Researcher: The target is a KTSC domain-containing protein from Borreliaceae. Its site spans helix, strand and loop residues, and the binder is an antibody Fv.

Target sequence: METLTISNELSKISQVGYDSSVSELSVFFKDGRAYKYFKIEPRHFSVISKLIEDKRSVGKYLTENIFNKYDQEKL

Starting heavy and light chains: VH: QVQLVQSGAEVKKPGASVKVSCKASGYTFTDIFIHWVRQAPGQGLEWMGRINPDSGRTKYAPRLQDRVTMTRDTSTSTVYMELSSLRSEDTAVYYCARLESLEENYWGQGTTVTVSS VL: DVVMTQSPLSLPVTLGQPASISCKSSQSVDDGDGDIPVNWFQQRPGQSPRRLIYWTDERDSGVPDRFSGSGSGTDFTLKISRVEAEDVGVYYCMQLIFGTATFGQGTRLEIK

Co-folded model of the target and the binder:
Amino acid sequence: METLTISNELSKISQVGYDSSVSELSVFFKDGRAYKYFKIEPRHFSVISKLIEDKRSVGKYLTENIFNKYDQEKL
Amino acid sequence: QVQLVQSGAEVKKPGASVKVSCKASGYTFTDIFIHWVRQAPGQGLEWMGRINPDSGRTKYAPRLQDRVTMTRDTSTSTVYMELSSLRSEDTAVYYCARLESLEENYWGQGTTVTVSS
Amino acid sequence: DVVMTQSPLSLPVTLGQPASISCKSSQSVDDGDGDIPVNWFQQRPGQSPRRLIYWTDERDSGVPDRFSGSGSGTDFTLKISRVEAEDVGVYYCMQLIFGTATFGQGTRLEIK
């Protein structure tokens, strides 16, 4: 699983991981919550990587494209 | 063109079960979560749960999770909500809806369920 | 669990006057760069709810421009600049968070 760290101190999300072998995205929160999302195309992880590089909101992207549209499992 | 059409009104006795259907048309059924929301007479909206029509996976409100079951039939583009062990406080209008923030929002016409002794 | 609290719960308004409805979420899930959006619904007597505002401040198709939404973080507002007779009904705020919808208690708008 490849992981990306969000260094923005205001972000409630600490890391995002992607397992391309099963197309699963993992989201880790600073308060200890962690969730896995199923059937996530690689393009979502690529966009998240670019958002981090550009210092743009990962939380907004996840809300718009992931959190309300894909099955979730608590980790 | 998008439509969510629900089954007709039901009258039930306490302890029975009710199963409400919601037939979707005008879009790709498996692409969008379907939510169920109920409203008791004179009361607000209460979220009951939702189903992913593609996977069949569900998430239920904690208050109801022991009594609610949501299923779907992809061949008929229909979702179902079944509520068991009915009580008088389950008397309500039951809605199916698409609730995603960026998508167009659609609600079924509502199904009145009356639970009386 | 997120709780959405509306105020006021009852809102009598004179025709042609402004109305304002507040909605407060018990917690924010934004990351400092973005908000969790609020949707606003209108339910006229005897009808299914219909969305007026999505993404906190975007009017849905066909919604008159006298309706506007605003807010950020945990505090959100629906405004009607001039109340008309057809605006009678109950208004709900809602957040959709992790596939879970949470509604406010509703604000009943009445003319007088």
């Amino acid at each position: 699983m490849e992981t990306l760290t969000i260094s923005n101190e205001l972000s409630k999300i600490s890391q995002v991981g992607y397992d391309s072998s099963v197309s699963e995205l993992s989201v880790f929160f600073k308060d200890g919550r962690a969730y896995k999302y199923f059937k996530i195309e690689p393009r979502h992880f690529s966009v998240i990587s670019k958002l981090i590089e550009d210092k743009r909101s990962v939380g907004k992207y996840l809300t718009e494209n992931i959190f309300n549209k894909y099955d979730q499992e608590k980790l | 063109q998008v439509q969510l059409v629900q089954s007709g009104a039901e009258v039930k006795k306490p302890g029975a079960s009710v199963k409400v259907s919601c037939k979707a048309s005008g879009y790709t059924f498996t692409d969008i979560f379907i939510h169920w929301v109920r409203q008791a007479p004179g009361q607000g909206l209460e979220w009951m749960g939702r189903i992913n029509p593609d996977s069949g996976r569900t998430k239920y409100a904690p208050r109801l999770q022991d009594r609610v079951t949501m299923t779907r039939d992809t061949s008929t583009s229909t979702v179902y909500m079944e509520l068991s062990s009915l009580r008088s406080e389950d008397t309500a209008v039951y809605y199916c809806a698409r609730l995603e923030s960026l998508e167009e929002n659609y609600w079924g016409q509502g199904t009145t369920v009356t639970v009386s002794s | 669990d997120v709780v959405m609290t509306q105020s006021p719960l009852s809102l009598p308004v004179t025709l042609g006057q402004p109305a304002s409805i507040s909605c407060k979420s018990s917690q924010s899930v934004d990351d400092g760069d973005g908000d969790i959006p609020v949707n606003w619904f209108q339910q006229r007597p005897g009808q299914s709810p219909r969305r007026l505002i999505y993404w906190t401040d975007e009017r849905d198709s066909g919604v008159p421009d006298r309706f506007s939404g605003s807010g950020s973080g945990t505090d959100f507002t629906l405004k009607i600049s001039r109340v008309e007779a057809e605006d009678v009904g109950v208004y709900y705020c809602m957040q959709l968070i992790f596939g879970t919808a949470t509604f406010g208690q509703g604000t009943r708008l009445e003319i007088k």

Modeller: All structures and outcomes here are computed predictions, without experimental confirmation. Numbering runs sequentially along each chain. At the start, the target loop from F67 to D71 meets light CDR-L3 and heavy CDR-H1 and CDR-H2, while heavy CDR-H3 and light CDR-L2 lie against the neighbouring helix.

Researcher: What does light G99->K do in CDR-L3?

Modeller: The candidate ranks lower. The glycine backbone hydrogen-bonds to target N68 and to the backbone of target F67, whereas the lysine version cannot be placed reliably. A long, charged side chain may not fit so close to that loop.

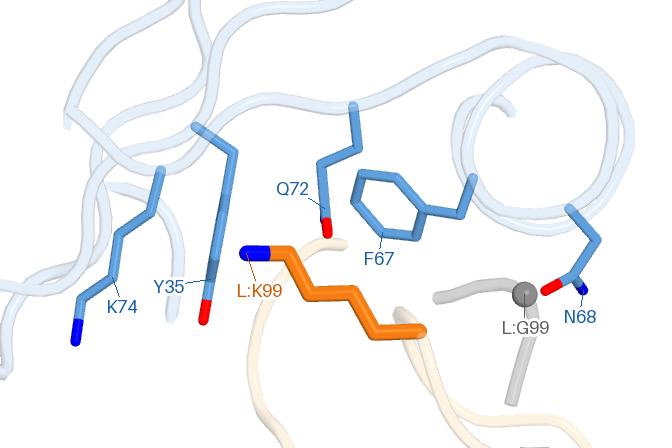
Light G99->K is overlaid on the earlier pose near target F67 and N68, with the old side chain gray, the new one orange and target residues blue. The close-ups each come from a single predicted structure, whose polar contacts are dashed; only those that persist from model to model count as bonds in the text.

Researcher: And light V29->F, in CDR-L1?

Modeller: Predicted affinity is about the same, so the parent sequence stays. Both side chains only graze target K12, leaving the larger ring little to do. Heavy S101 gains a hydrogen bond to target N68, without evident benefit.

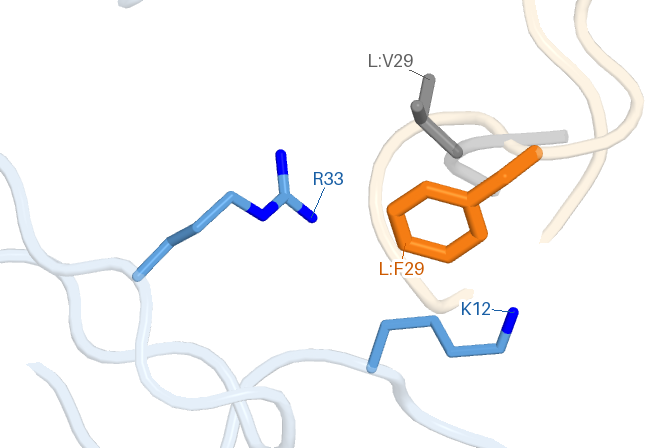
Light V29->F is shown beside target K12 and R33.

Researcher: How does light F98->P fare in CDR-L3?

Modeller: It is predicted to bind worse. The phenylalanine rests against target F29 and F67, and its backbone hydrogen-bonds to target N68. With proline, the binding arrangement is uncertain. Proline removes the aromatic ring and constrains the backbone, and either could matter.

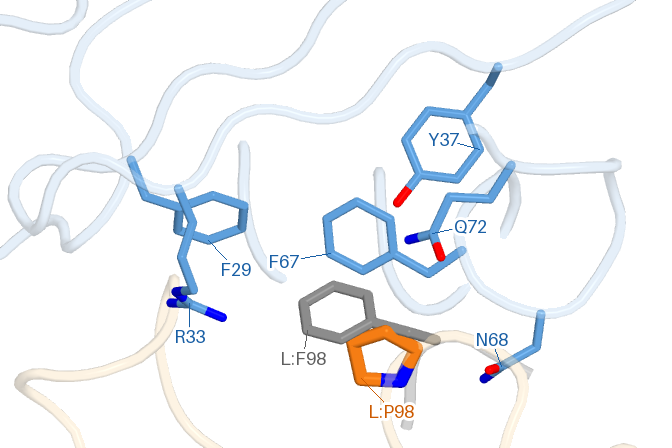
Light F98->P is overlaid on the earlier pose near target F29, F67 and N68.

Researcher: What about light W55->Y, in CDR-L2?

Modeller: It ranks level with the parent sequence and is not kept. Tryptophan lies against target K60 and E64 on the helix. Tyrosine retains the former and trades the latter for packing and a hydrogen bond at target T63, apparently an even exchange.

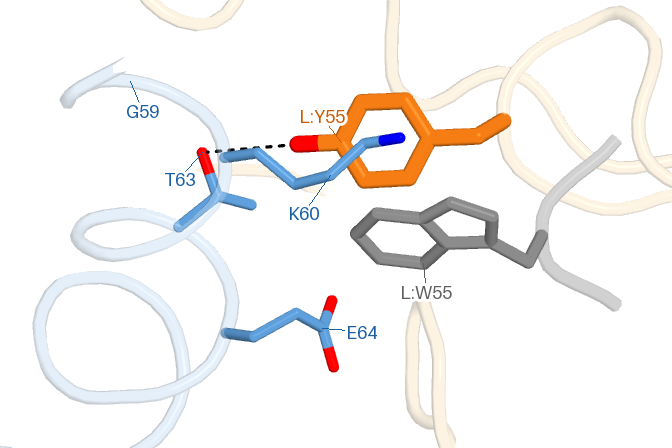
Light W55->Y appears with target K60, T63 and E64.

Researcher: Suppose light V29->D comes with light F98->H.

Modeller: Predicted affinity falls. In the parent sequence, the valine brushes target K12 and the phenylalanine meets target F29, F67 and N68; the candidate has no dependable placement. Histidine, smaller and more polar, may suit that aromatic patch poorly, but the aspartate could share the blame.

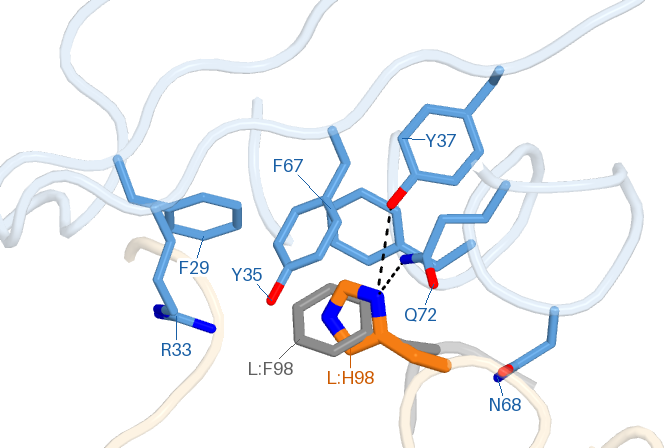
Light F98->H is shown among target F29, F67 and N68.

Researcher: What happens with light G99->A?

Modeller: This candidate ranks higher and becomes the parent sequence. Alanine loses the backbone bond to target F67, but keeps the one to target N68 and adds packing there. Light V29 also gains a backbone hydrogen bond to target R33. A methyl group plausibly fills space too tight for lysine, and may steady the loop.

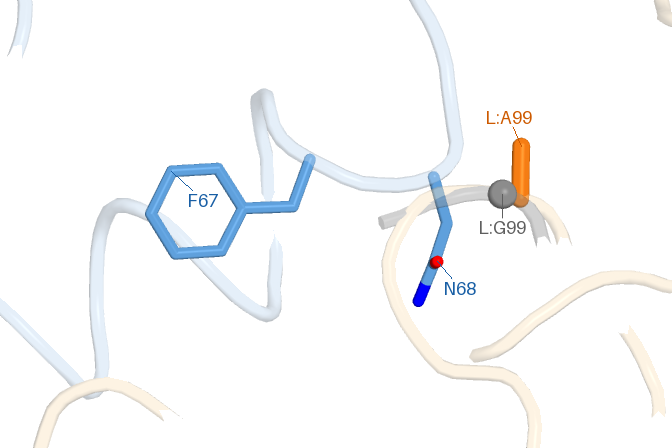
Light G99->A is drawn beside target F67 and N68.

Researcher: And light D31->E, in CDR-L1?

Modeller: The ranking hardly moves, and aspartate stays. In the current parent sequence it forms a salt bridge with target K12, while the longer glutamate leans on target F67 instead. That charge pair appears replaceable.

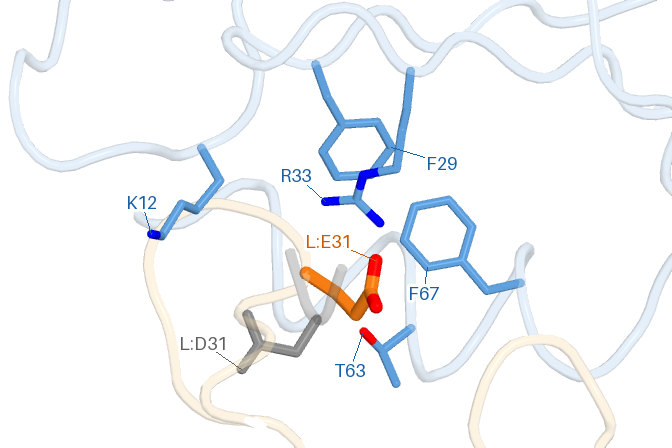
Light D31->E appears with target K12, R33 and F67.

Researcher: What does light V29->Y do?

Modeller: It is predicted to bind about as well and is not adopted. Valine's backbone bond to target R33 gives way to tyrosine packing against target K60, and the pose shifts. Light D31 picks up target S11, S57 and G59, while light D33 loses its packing on target G59. These changes seem to cancel.

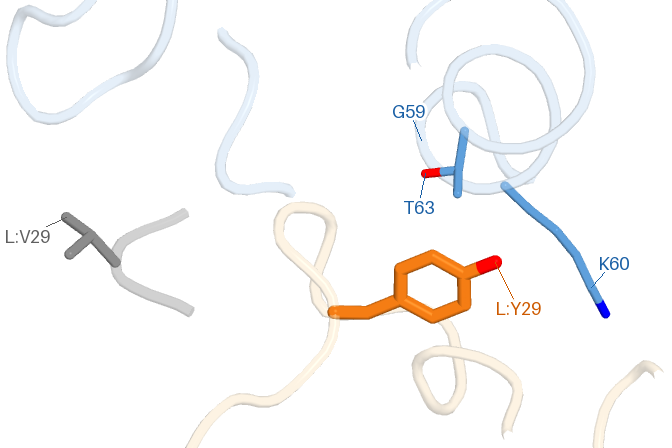
Light V29->Y is shown near target G59, K60 and T63, with the old binder overlaid on the new pose.

Researcher: How about light D30->I, in CDR-L1, together with light F98->Y?

Modeller: The pair roughly ties with the parent sequence, which stays. Aspartate only skims target R33 and Y35, whereas isoleucine takes over the backbone bond to target R33 from light V29. Tyrosine keeps target F67 and N68, exchanging target Y35 for Q72. Its six-membered ring probably preserves what phenylalanine supplies.

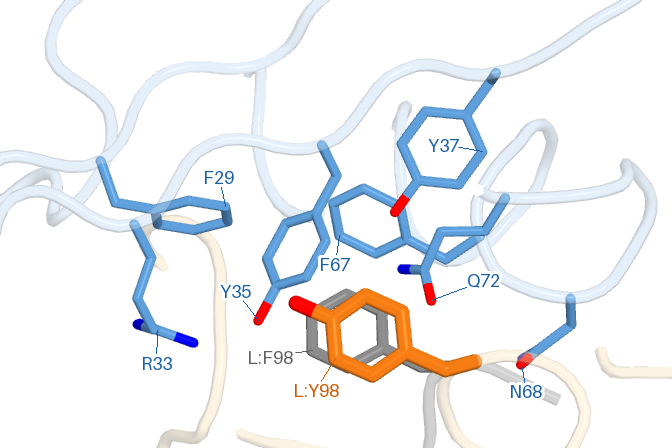
Light F98->Y is drawn with target Y35, F67, N68 and Q72.

Researcher: What of heavy S55->A, in CDR-H2?

Modeller: Predicted affinity is essentially unchanged, and serine is retained. Its hydrogen bond to target D71 dwindles to a faint touch with alanine. The bond may be dispensable because heavy N52 and R57 also engage that aspartate.

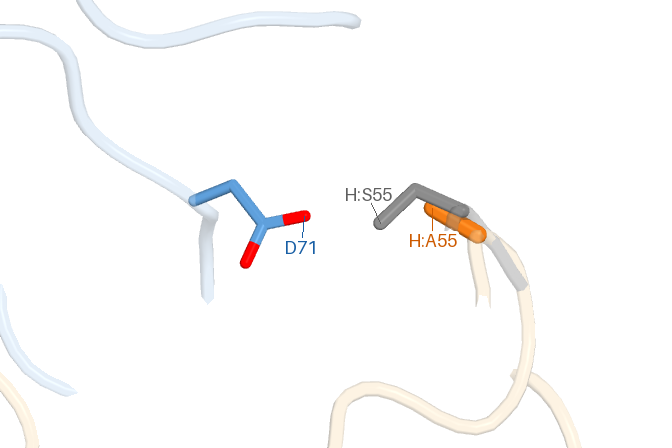
Heavy S55->A is shown beside target D71.

Researcher: And light F98->L?

Modeller: That scores far below the parent sequence. Phenylalanine sits against target Y35 and F67, with its backbone bonded to target N68, but leucine yields no trustworthy pose. Hydrophobicity alone seems insufficient here, and the patch probably needs a broad, flat ring.

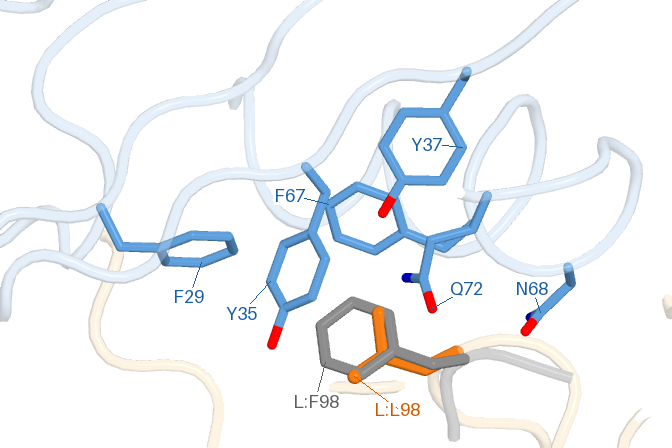
Light F98->L appears among target Y35, F67 and N68.

Researcher: What does heavy L102->K do in CDR-H3?

Modeller: Predicted affinity rises sharply, and the substitution is carried forward. Leucine simply packs against target E64. Lysine keeps that packing and adds a salt bridge, so a hydrocarbon stem with a positive tip likely suits this acidic spot. Light V29 loses its backbone bond to target R33.

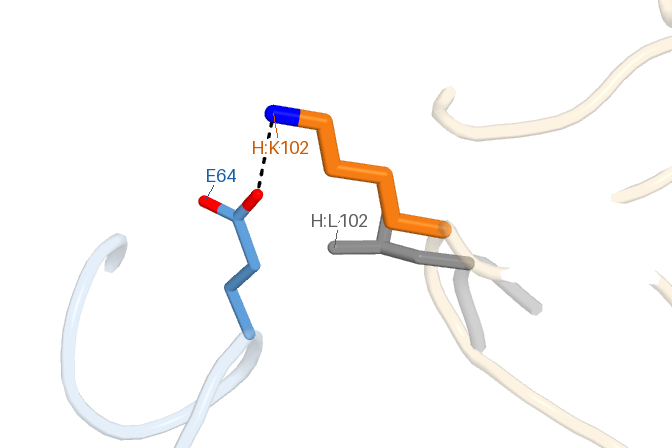
Heavy L102->K is drawn next to target E64.

Researcher: What about heavy F33->W in CDR-H1, with light L96->I in CDR-L3?

Modeller: The candidate ranks far lower. Phenylalanine covers target N68, K69 and Y70, but tryptophan misses the asparagine. Isoleucine keeps leucine's packing and backbone bond at target N68. Elsewhere, that asparagine loses heavy S101's hydrogen bond and light A99's packing, and heavy E103 loses its salt bridge to target K69. The bulkier ring may disturb this cluster, though neither substitution is tested alone.

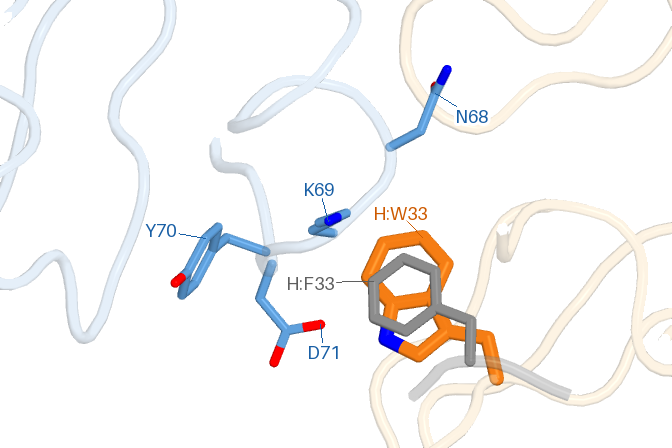
Heavy F33->W is shown with target N68, K69 and Y70.

Researcher: How does light A99->V compare?

Modeller: It comes out about even, so alanine remains. Valine makes the same backbone bond and packing at target N68, while light W55 loses contact with target K60. The position seems to tolerate a small branched side chain without rewarding it.

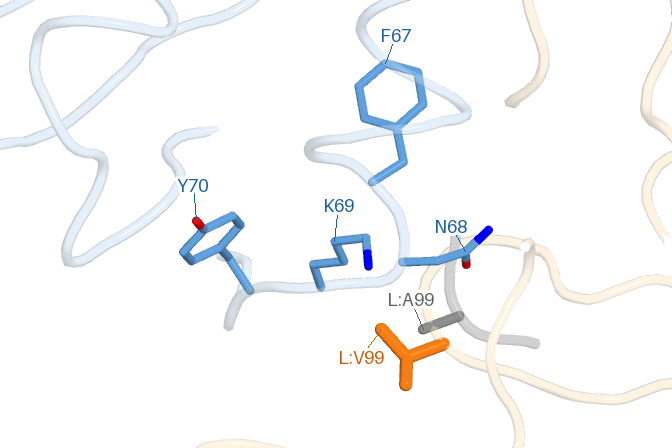
Light A99->V appears beside target F67 and N68.

Researcher: And light D33->I, in CDR-L1?

Modeller: Predicted binding is much the same, and the parent sequence stands. Aspartate hydrogen-bonds to target S11 and the backbone of target V58 and G59, while isoleucine makes no lasting contact. Even heavy K102 loses its hold on target E64. The contacts do not explain why these losses cost so little.

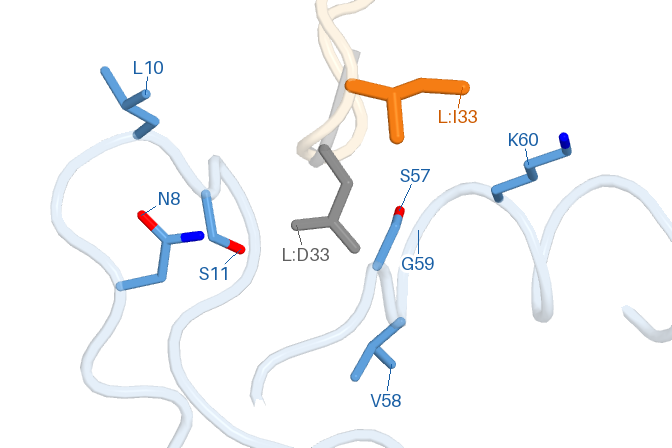
Light D33->I is drawn near target S11, V58 and G59.

Researcher: What if heavy F33->Q is paired with light L96->S?

Modeller: Predicted affinity falls steeply. Both original residues pack against target N68, with the phenylalanine also reaching target K69 and Y70; the candidate cannot be positioned with confidence. Smaller polar side chains probably strip packing from this loop, but their effects cannot be separated.

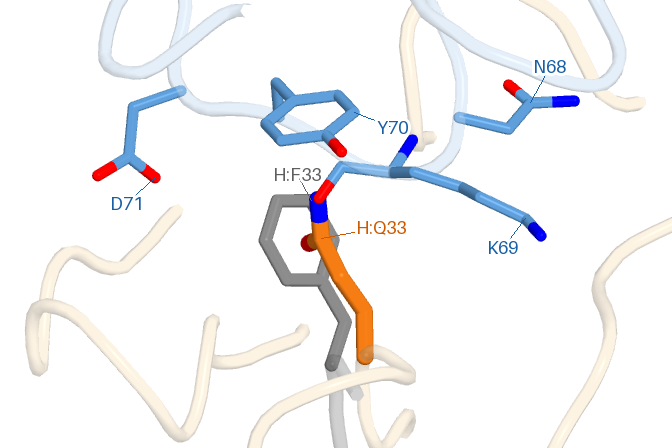
Heavy F33->Q is shown near target N68, K69 and Y70.

Researcher: How about heavy S101->V in CDR-H3, with light D57->S in CDR-L2?

Modeller: The pair scores above the parent sequence, and both are kept. Heavy S101 hydrogen-bonds to target N68, whereas valine only brushes target T63 and N68. Neither residue at light position 57 touches the target consistently. These contacts leave the gain unexplained, and neither substitution can take sole credit.

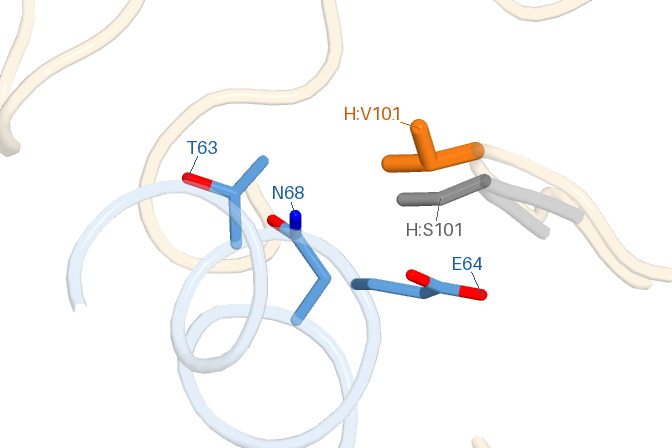
Heavy S101->V appears with target T63, E64 and N68.

Researcher: And heavy S55->N with light L96->S?

Modeller: That candidate is predicted to bind worse. Asparagine preserves the hydrogen bond to target D71, but serine scarcely reaches target N68, where leucine packs. Light F98 also loses its backbone bond there, and new contacts, including a salt bridge from heavy R50 to target D71, do not compensate. Losing leucine is the likelier cause, though it is not isolated.

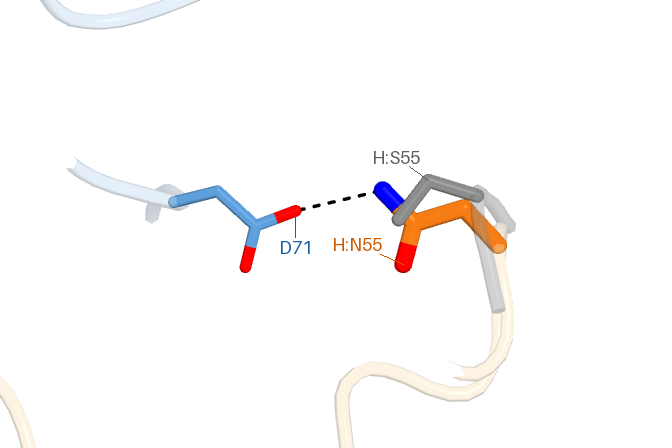
Heavy S55->N is drawn beside target D71.

Researcher: Which sequence ranks highest overall?

Modeller: The one carrying light G99->A, heavy L102->K, heavy S101->V and light D57->S. It is predicted to bind far better than the start, with a confidently modelled interface.

Its sequence: VH: QVQLVQSGAEVKKPGASVKVSCKASGYTFTDIFIHWVRQAPGQGLEWMGRINPDSGRTKYAPRLQDRVTMTRDTSTSTVYMELSSLRSEDTAVYYCARLEVKEENYWGQGTTVTVSS VL: DVVMTQSPLSLPVTLGQPASISCKSSQSVDDGDGDIPVNWFQQRPGQSPRRLIYWTSERDSGVPDRFSGSGSGTDFTLKISRVEAEDVGVYYCMQLIFATATFGQGTRLEIK

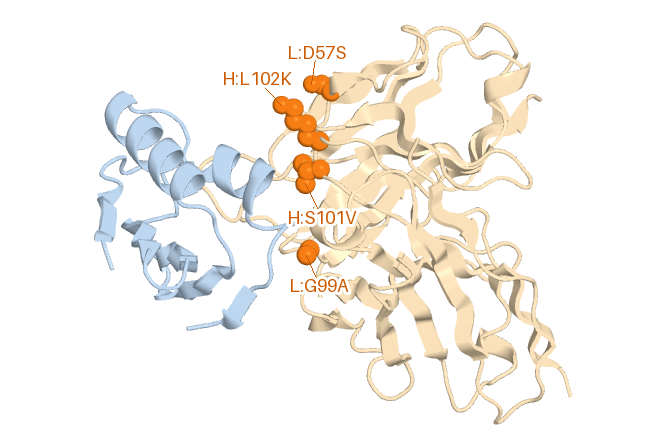
The whole final complex shows the target in pale blue, the binder in pale orange and side chains that differ from the start as orange spheres.

Researcher: What does this target want from a binder?

Modeller: The predictions favor close packing around target F67 to Y70. That means phenylalanine, or probably tyrosine, at light 98 and a small nonpolar side chain at light 99. They also favor keeping heavy F33 and light L96, and combining heavy V101 with light S57, though that evidence comes from paired substitutions.

Around this core, they favor complementary charges. Heavy D54 meets target K39, and heavy E100 and E103 meet target K69, although none of these is varied. Lysine at heavy 102, facing target E64, brings a large predicted gain, even if its salt bridge may not be the whole reason.

CDR-L1, light 55 and heavy 55 look more forgiving. The predictions discourage proline or leucine at light 98, lysine at light 99, and combinations that loosen the packing around target N68.